Reshaping a nanobody against ribosomal protein bS6

The target is bS6, a protein of the small subunit of the bacterial ribosome. The site considered here spans several beta strands and an adjoining loop, and it mixes hydrophobic side chains with charged ones.

Target sequence: MIFCRTDDLQEHRVVAQRLRDYEIVFILTPEANEGEVEAATQRISSFVTDRGGSFGEHEVWGLRRLAYHIEGFMEGIYVLAHFSLDASDVPDLERSLITSEDVIRHLITRAVAEGA

Starting nanobody sequence: EVQLVESGGGTVQPGGSLRLSCEVSGTTFRPKYRGWDRQAPGKQRELVATIILGVAKEYADSVKGRFAISRDKDKNTVYLEMNNLKPEDTAVYYCDVIVWRSGRGKAVDSWGQGTQVTVSS

Predicted structure:
């Protein structure tokens, strides 16, 4: 009974989403300049907002060593960000990051509320 | 301010084991990056192990299968279990964390003072 979506097509498209909070760390090539870092961040932001989510705070951790070589690199530029997205859309985001030429690694996980 | 205290170093024979600890204090936020670096005399500092976002563990090839990074779920304590130690593991080991502090403009990158590990007969 999973394929019985007929022509109620517009009725629940926006309202039926269940947004969840996520954190992402993505790593860019060490040669990325400030504009390239911003562009990569904006691509992720646009992916999220185009699908009804929201993109939150982000922070550039900067150039850091890697535990092992990733695509021949010993270092990468780390960026941490928060976003909200329907869990059903996360696999497509992950796929888009895997095929990216400038994001050499990423990690997405559910955000947990910070303790006080 | 974030404070780090490494401990657990010492002198062991080849094949021995040690457990390093890093106590993180001065923050109520959980670290988003936890790592152990090491620096042997005359060599550059190298990254040995990381935990990113509390879930992804990664290791340098030289220690994979012998070292295990972990954390205490109730405290911001980071551990490095080191097994089957070799003379080339002799180094000062440093803990490194990044805590994201919303509203402060940037992450706090902190390093401890280090703990000496010596592997010799």
């Amino acid at each position: 009974m999973i394929f019985c979506r007929t022509d109620d097509l517009q009725e629940h498209r926006v309202v039926a989403q269940r947004l969840r909070d996520y954190e992402i760390v993505f790593i860019l090539t060490p040669e990325a300049n400030e504009g390239e870092v911003e562009a990569a961040t904006q691509r992720i932001s646009s992916f999220v907002t185009d699908r009804g989510g929201s993109f939150g705070e982000h922070e550039v951790w900067g150039l850091r060593r890697l535990a092992y070589h990733i695509e021949g690199f010993m270092e990468g530029i780390y960026v941490l960000a928060h976003f909200s997205l329907d869990a059903s859309d996360v696999p497509d985001l992950e796929r888009s990051l895997i095929t990216s030429e400038d994001v050499i690694r990423h990690l997405i996980t559910r955000a947990v509320a910070e303790g006080a | 301010e974030v404070q780090l205290v490494e401990s657990g170093g010492g002198t062991v024979q080849p094949g021995g084991s040690l457990r390093l600890s890093c106590e993180v204090s001065g923050t109520t936020f959980r670290p988003k990056y936890r790592g152990w670096d090491r620096q042997a005399p005359g060599k550059q500092r190298e990254l040995v192990a990381t935990i990113i976002l509390g879930v992804a563990k990664e290791y340098a090839d030289s220690v994979k299968g012998r070292f295990a990074i972990s954390r205490d779920k109730d405290k911001n304590t980071v551990y490095l279990e080191m097994n089957n130690l070799k003379p080339e593991d002799t180094a000062v080991y440093y803990c490194d964390v990044i805590v994201w502090r919303s509203g402060r403009g940037k992450a706090v990158d902190s390093w401890g003072q280090g703990t000496q590990v010596t592997v010799s007969s």

All structures and effects described here come from computation, and none was measured in an experiment. Residues are numbered sequentially along each chain, not by an antibody scheme.

In the starting model, the binder's CDR2 loop covers target V25 and L107, CDR1 and CDR3 meet around target W61 and R64, and the framework reaches target R65, L66 and A67. Each variant is compared with the parent sequence, meaning the best design up to that point.

What does W100P in the binder's CDR3 do? Predicted binding is stronger. The tryptophan rests against target E59, L80 and H82, whereas proline only grazes E59 and L80. Reduced contact does not explain a gain, but proline restricts the backbone and may hold the loop in a useful shape. W100P enters the parent sequence.

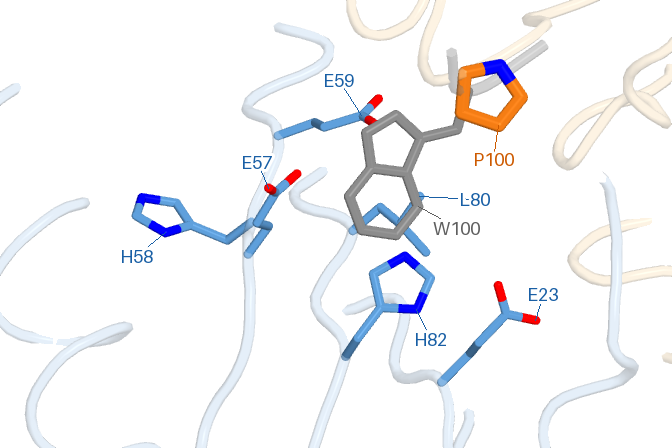
W100P is shown with the old side chain in gray, the new one in orange, and target residues including E59, L80 and H82 in blue. Here and below, any dashes link polar atoms that lie close in one sampled model; the discussion ignores those that don't recur across predictions.

How does the binder respond to Y33A in CDR1? The modelled interaction gets much weaker. The tyrosine lies against target W61 and R64, and with alanine the binder can no longer be placed reliably. A methyl group is probably too short to reach the tryptophan ring and the long arginine side chain. Binder Y33 stays.

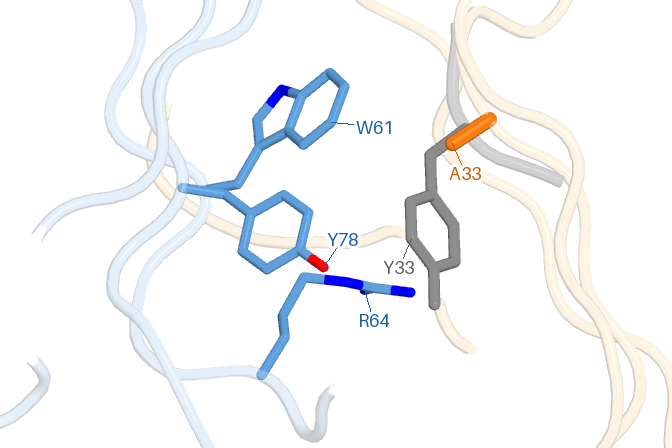
Y33A is shown with target W61, R64 and Y78.

What about F29I+Y33N, both in CDR1? This pair is computed to be highly unfavorable. In the parent sequence, binder F29 only brushes target E114, while Y33 engages target W61 and R64. The variant yields no dependable structure of the complex. A short, polar asparagine may fail much as alanine does, although this variant cannot separate the two substitutions. The pair is dropped.

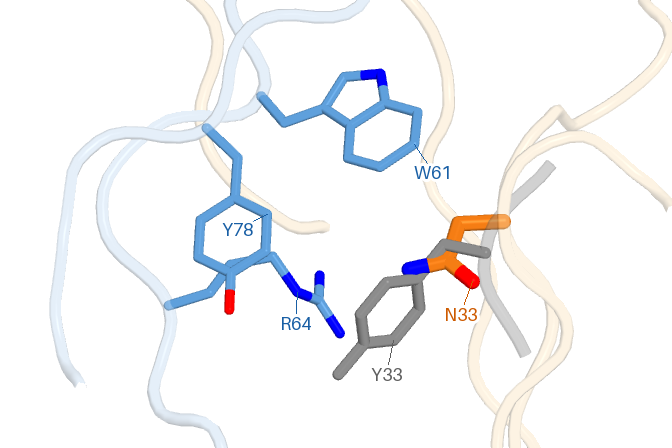
Y33N appears beside target W61, R64 and Y78.

What follows from Y33K+R104Y, in CDR1 and CDR3? Predicted binding is essentially unchanged. Binder K33 keeps the contact with target W61 and trades R64 for Y78, perhaps because its long hydrocarbon stem can partly stand in for a ring. Binder Y104 lightly meets target E57 and H58, where the arginine has no lasting partner. Elsewhere, binder E58 and A107 gain contact with target Y68 and W61 respectively, but binder D96 loses its salt bridge to target R64. These changes may cancel, and the parent sequence is retained.

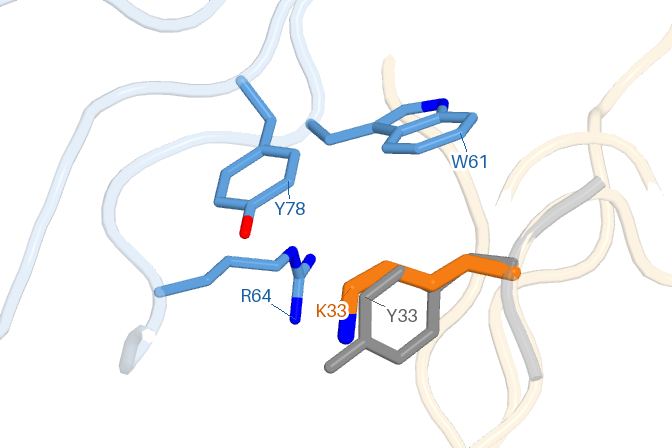
Y33K is drawn with target W61, R64 and Y78.

How does I98T in CDR3 fare? It is predicted to diminish binding. Like isoleucine, threonine sits against target W61 and R64, and it adds a hydrogen bond to R64. Binder Y33 also gains contact with target Y78, but the salt bridge from binder D37 to target R65 disappears. The new hydrogen bond apparently does not repay that loss and the smaller hydrophobic surface, so binder I98 is kept.

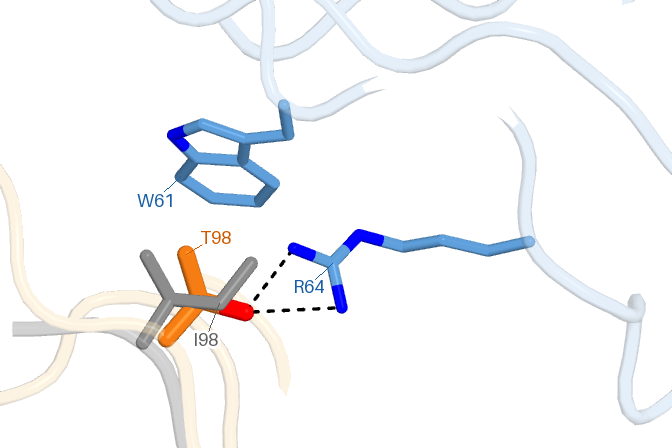
I98T is shown next to target W61 and R64.

What does F29I do by itself? The modelled interaction gets stronger. The phenylalanine makes only marginal contact with target E114, and the isoleucine has no consistent partner, so the contacts do not explain the gain. The result does point to Y33N as the likely problem in the earlier pair. F29I is carried forward.

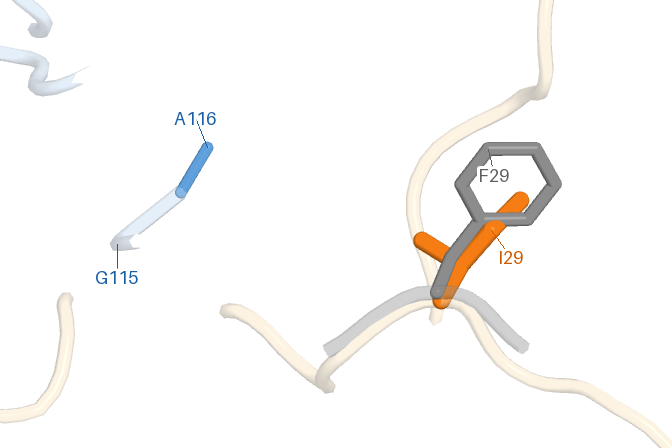
F29I is shown with target G115 and A116.

What happens with A56G in CDR2? It is expected to hurt badly. The alanine methyl group touches target L107, and the glycine variant has no trustworthy placement on the target. Losing that hydrophobic contact while adding backbone freedom may unsettle this version of the loop. The substitution is not adopted.

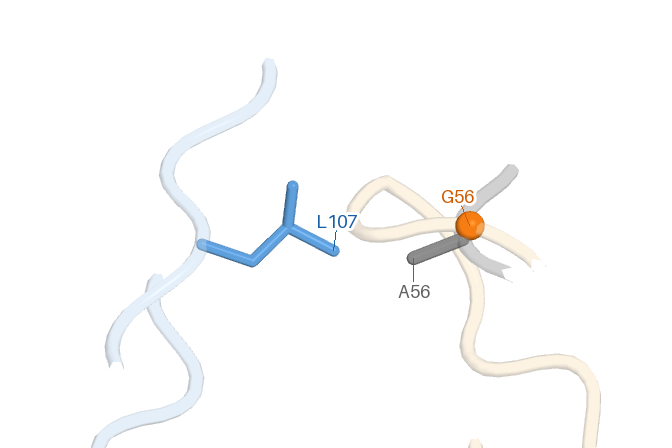
A56G is overlaid on the earlier design's pose beside target L107.

Where does R30S+A107P, in CDR1 and CDR3, lead? The pair is predicted to boost binding. Binder R30 skims target E114 and A116, and serine makes no persistent contact. Binder A107 scarcely reaches target E59, whereas proline settles against both E59 and W61. Proline rings often pair well with aromatic side chains, making this a plausible source of the gain, but neither substitution is tested alone. Both join the parent sequence.

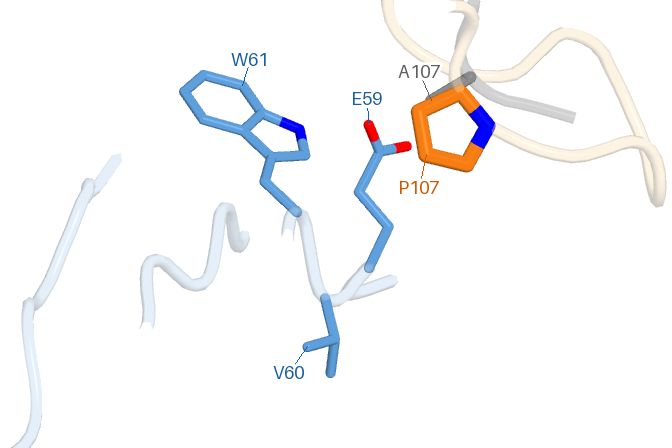
A107P appears with target E59, V60 and W61.

What is the effect of Y33W+P100L, in CDR1 and CDR3? Predicted binding is far weaker. The variant alters both the tyrosine lying against target W61 and R64 and the proline near target E59 and L80, and its bound arrangement is too uncertain to interpret. Tryptophan may be too bulky, leucine may relax CDR3, or both. Neither is kept.

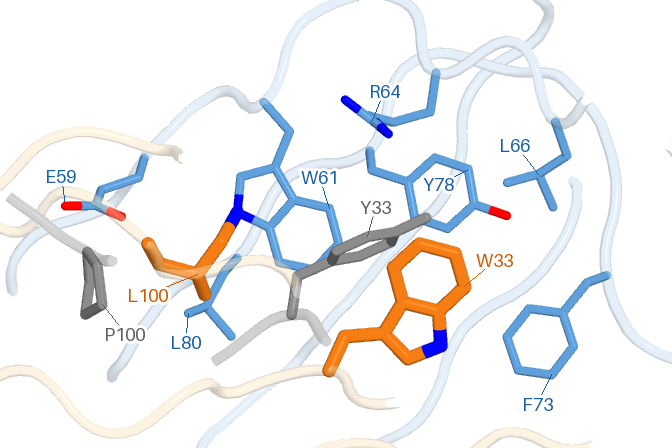
Y33W+P100L is shown among target residues including E59, W61, R64, Y78 and L80.

How does A56G behave now that the parent sequence includes R30S+A107P? Again it is computed to be strongly unfavorable. The methyl group that meets target L107 is removed, and no reliable complex emerges. The changes in the other loops evidently do not compensate, and the variant is set aside.

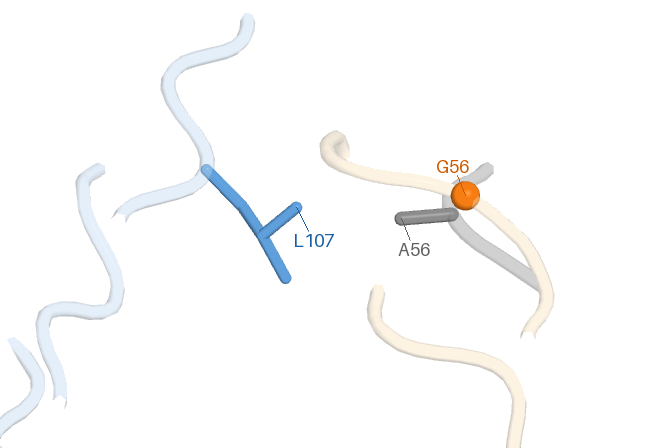
A56G is superimposed on the earlier design's pose, with target L107 drawn.

What comes of A56G+R101S, in CDR2 and CDR3? The modelled interaction gets far weaker. Besides removing the alanine next to target L107, this pair takes away binder R101, which forms salt bridges with target E57 and E59 and a hydrogen bond to the backbone of target H58. The variant cannot be positioned with confidence and is discarded. Since A56G alone is so damaging, it reveals little about R101S.

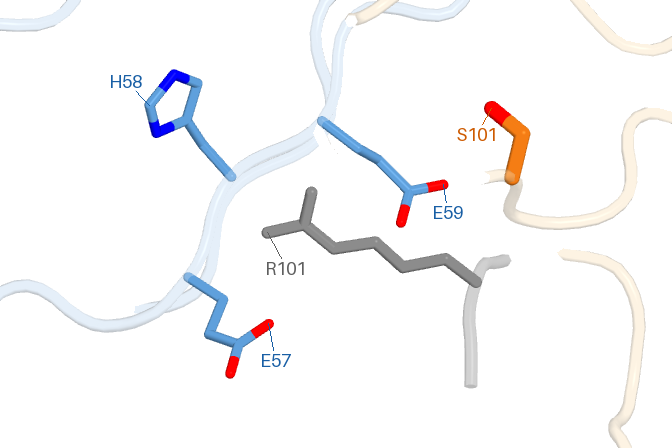
R101S is laid onto the earlier design's pose near target E57, H58 and E59.

And what does R101S do alone? Predicted binding is weaker. Serine preserves the hydrogen bond from its own backbone to target E59, but loses the arginine's salt bridges and its bond to target H58. Binder G105 gains a backbone hydrogen bond to target E59, while binder P107 loses contact with that residue. Target R65 loses both its salt bridge to binder D37 and its like-charge encounter with binder R45. A long, positive side chain seems better suited to the acidic patch, so binder R101 stays.

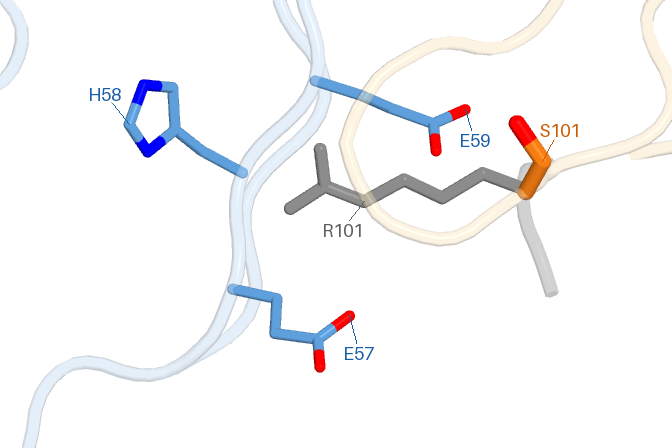
R101S is shown with target E57, H58 and E59.

How does G54D+A56G in CDR2 turn out? It is computed to be favorable. Binder position 54 has no stable target contact before or after, and G56 only brushes target L107, but binder V55 now leans against that leucine. Because A56G alone does so poorly in the same parent sequence, G54D accounts for the difference, possibly by reshaping the loop. Whether it would help without A56G is unknown. Both are carried forward.

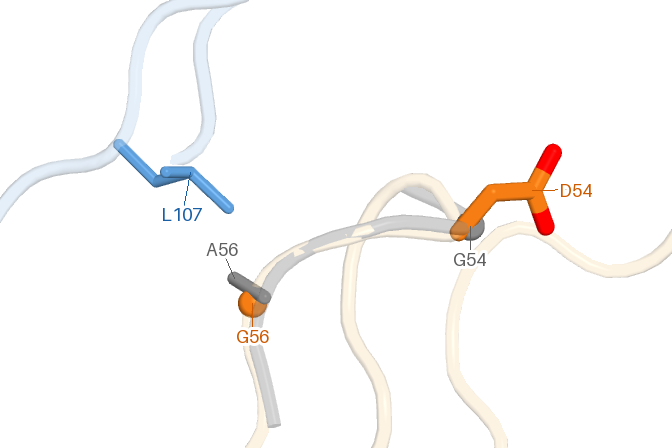
G54D+A56G is drawn with target L107.

What results from Y33L+R101S, in CDR1 and CDR3? The pair is predicted to diminish binding sharply. Leucine still meets target W61 and R64 and also reaches Y78, while serine retains only the backbone hydrogen bond to target E59. R101S alone costs less in the previous parent sequence, which suggests that leucine adds to the damage, though its contacts do not show why. The parent sequence stands.

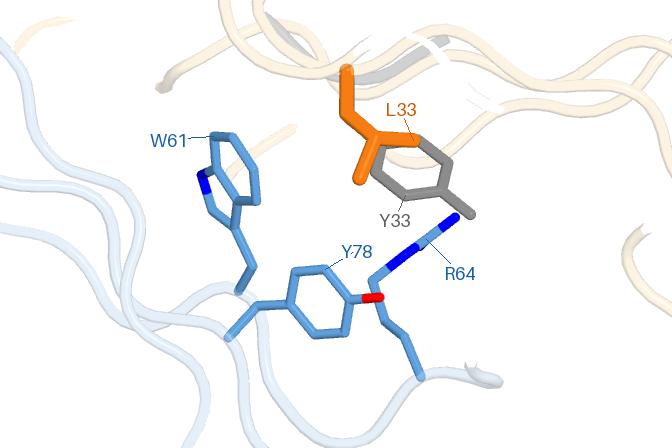
Y33L appears alongside target W61, R64 and Y78.

What does the model make of L53Y+P107K, in CDR2 and CDR3? Predicted binding is much weaker. Binder L53 nestles among target E23, I24, V25, L107 and T109, and binder P107 rests on target E59 and W61. No credible bound structure is found for the variant. Tyrosine may crowd the leucine's site, and lysine gives up proline's rigidity, but their effects cannot be separated. The pair is rejected.

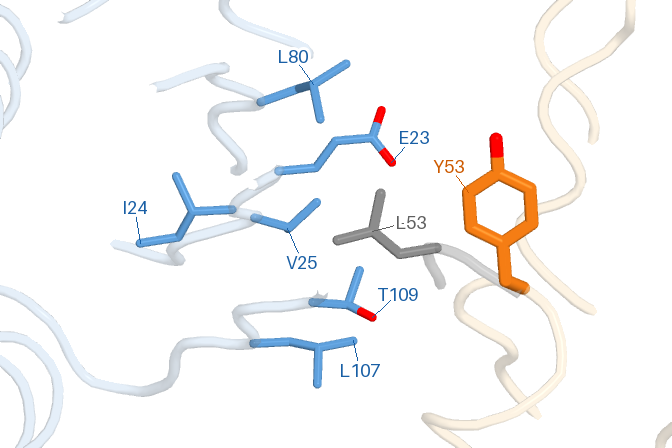
L53Y is overlaid on the earlier design's pose among target residues including E23, I24, V25, L107 and T109.

What does L53V do in that same CDR2 site? It is expected to hurt greatly. The leucine's broad contact with the target strands gives way to an uncertain placement of the whole binder. Valine is hydrophobic too, but it is shorter and branches nearer the backbone, so reach and shape probably matter here. Binder L53 remains.

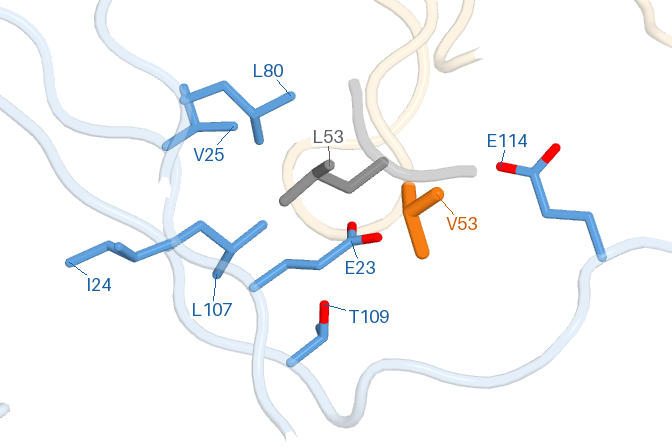
L53V is shown with target residues including E23, I24, V25, L107 and T109.

The best design overall carries F29I+R30S+G54D+A56G+W100P+A107P. Its predicted binding is far stronger than that of the starting nanobody, and its interface is modelled with confidence.

Final nanobody sequence: EVQLVESGGGTVQPGGSLRLSCEVSGTTISPKYRGWDRQAPGKQRELVATIILDVGKEYADSVKGRFAISRDKDKNTVYLEMNNLKPEDTAVYYCDVIVPRSGRGKPVDSWGQGTQVTVSS

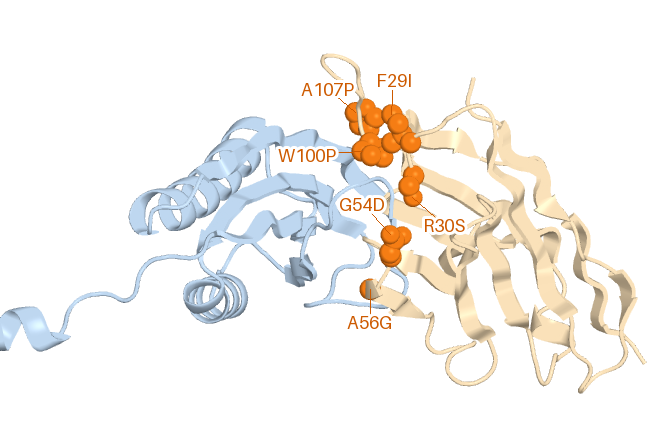
The final complex is shown with the target in pale blue, the binder in pale orange, and side chains that differ from the start as orange spheres.

The predictions favor a binder that covers two largely hydrophobic areas. Around target V25 and L107, they favor leucine at binder position 53, supported by I52 and V55. Around target W61 and the stem of R64, they favor tyrosine at binder position 33 and hydrophobic isoleucine at 98, with binder P107 also meeting W61. Lysine at binder position 33 is tolerated, at least alongside R104Y.

Complementary charges surround these areas. The predictions prefer arginine to serine at binder position 101, facing target E57 and E59. The final model also pairs binder K32 with target E23, binder D37 with target R65, binder E58 with target R105, and binder D96 and D109 with target R64, although none of those binder positions is varied. Residues with little direct contact count as well: proline at binder position 100, isoleucine at 29, and aspartate at 54 together with glycine at 56 are all favored.

In the binder, the predictions argue against shortening L53, placing a small side chain at 33, making I98 polar, removing the long positive side chain at 101, or introducing A56G without G54D.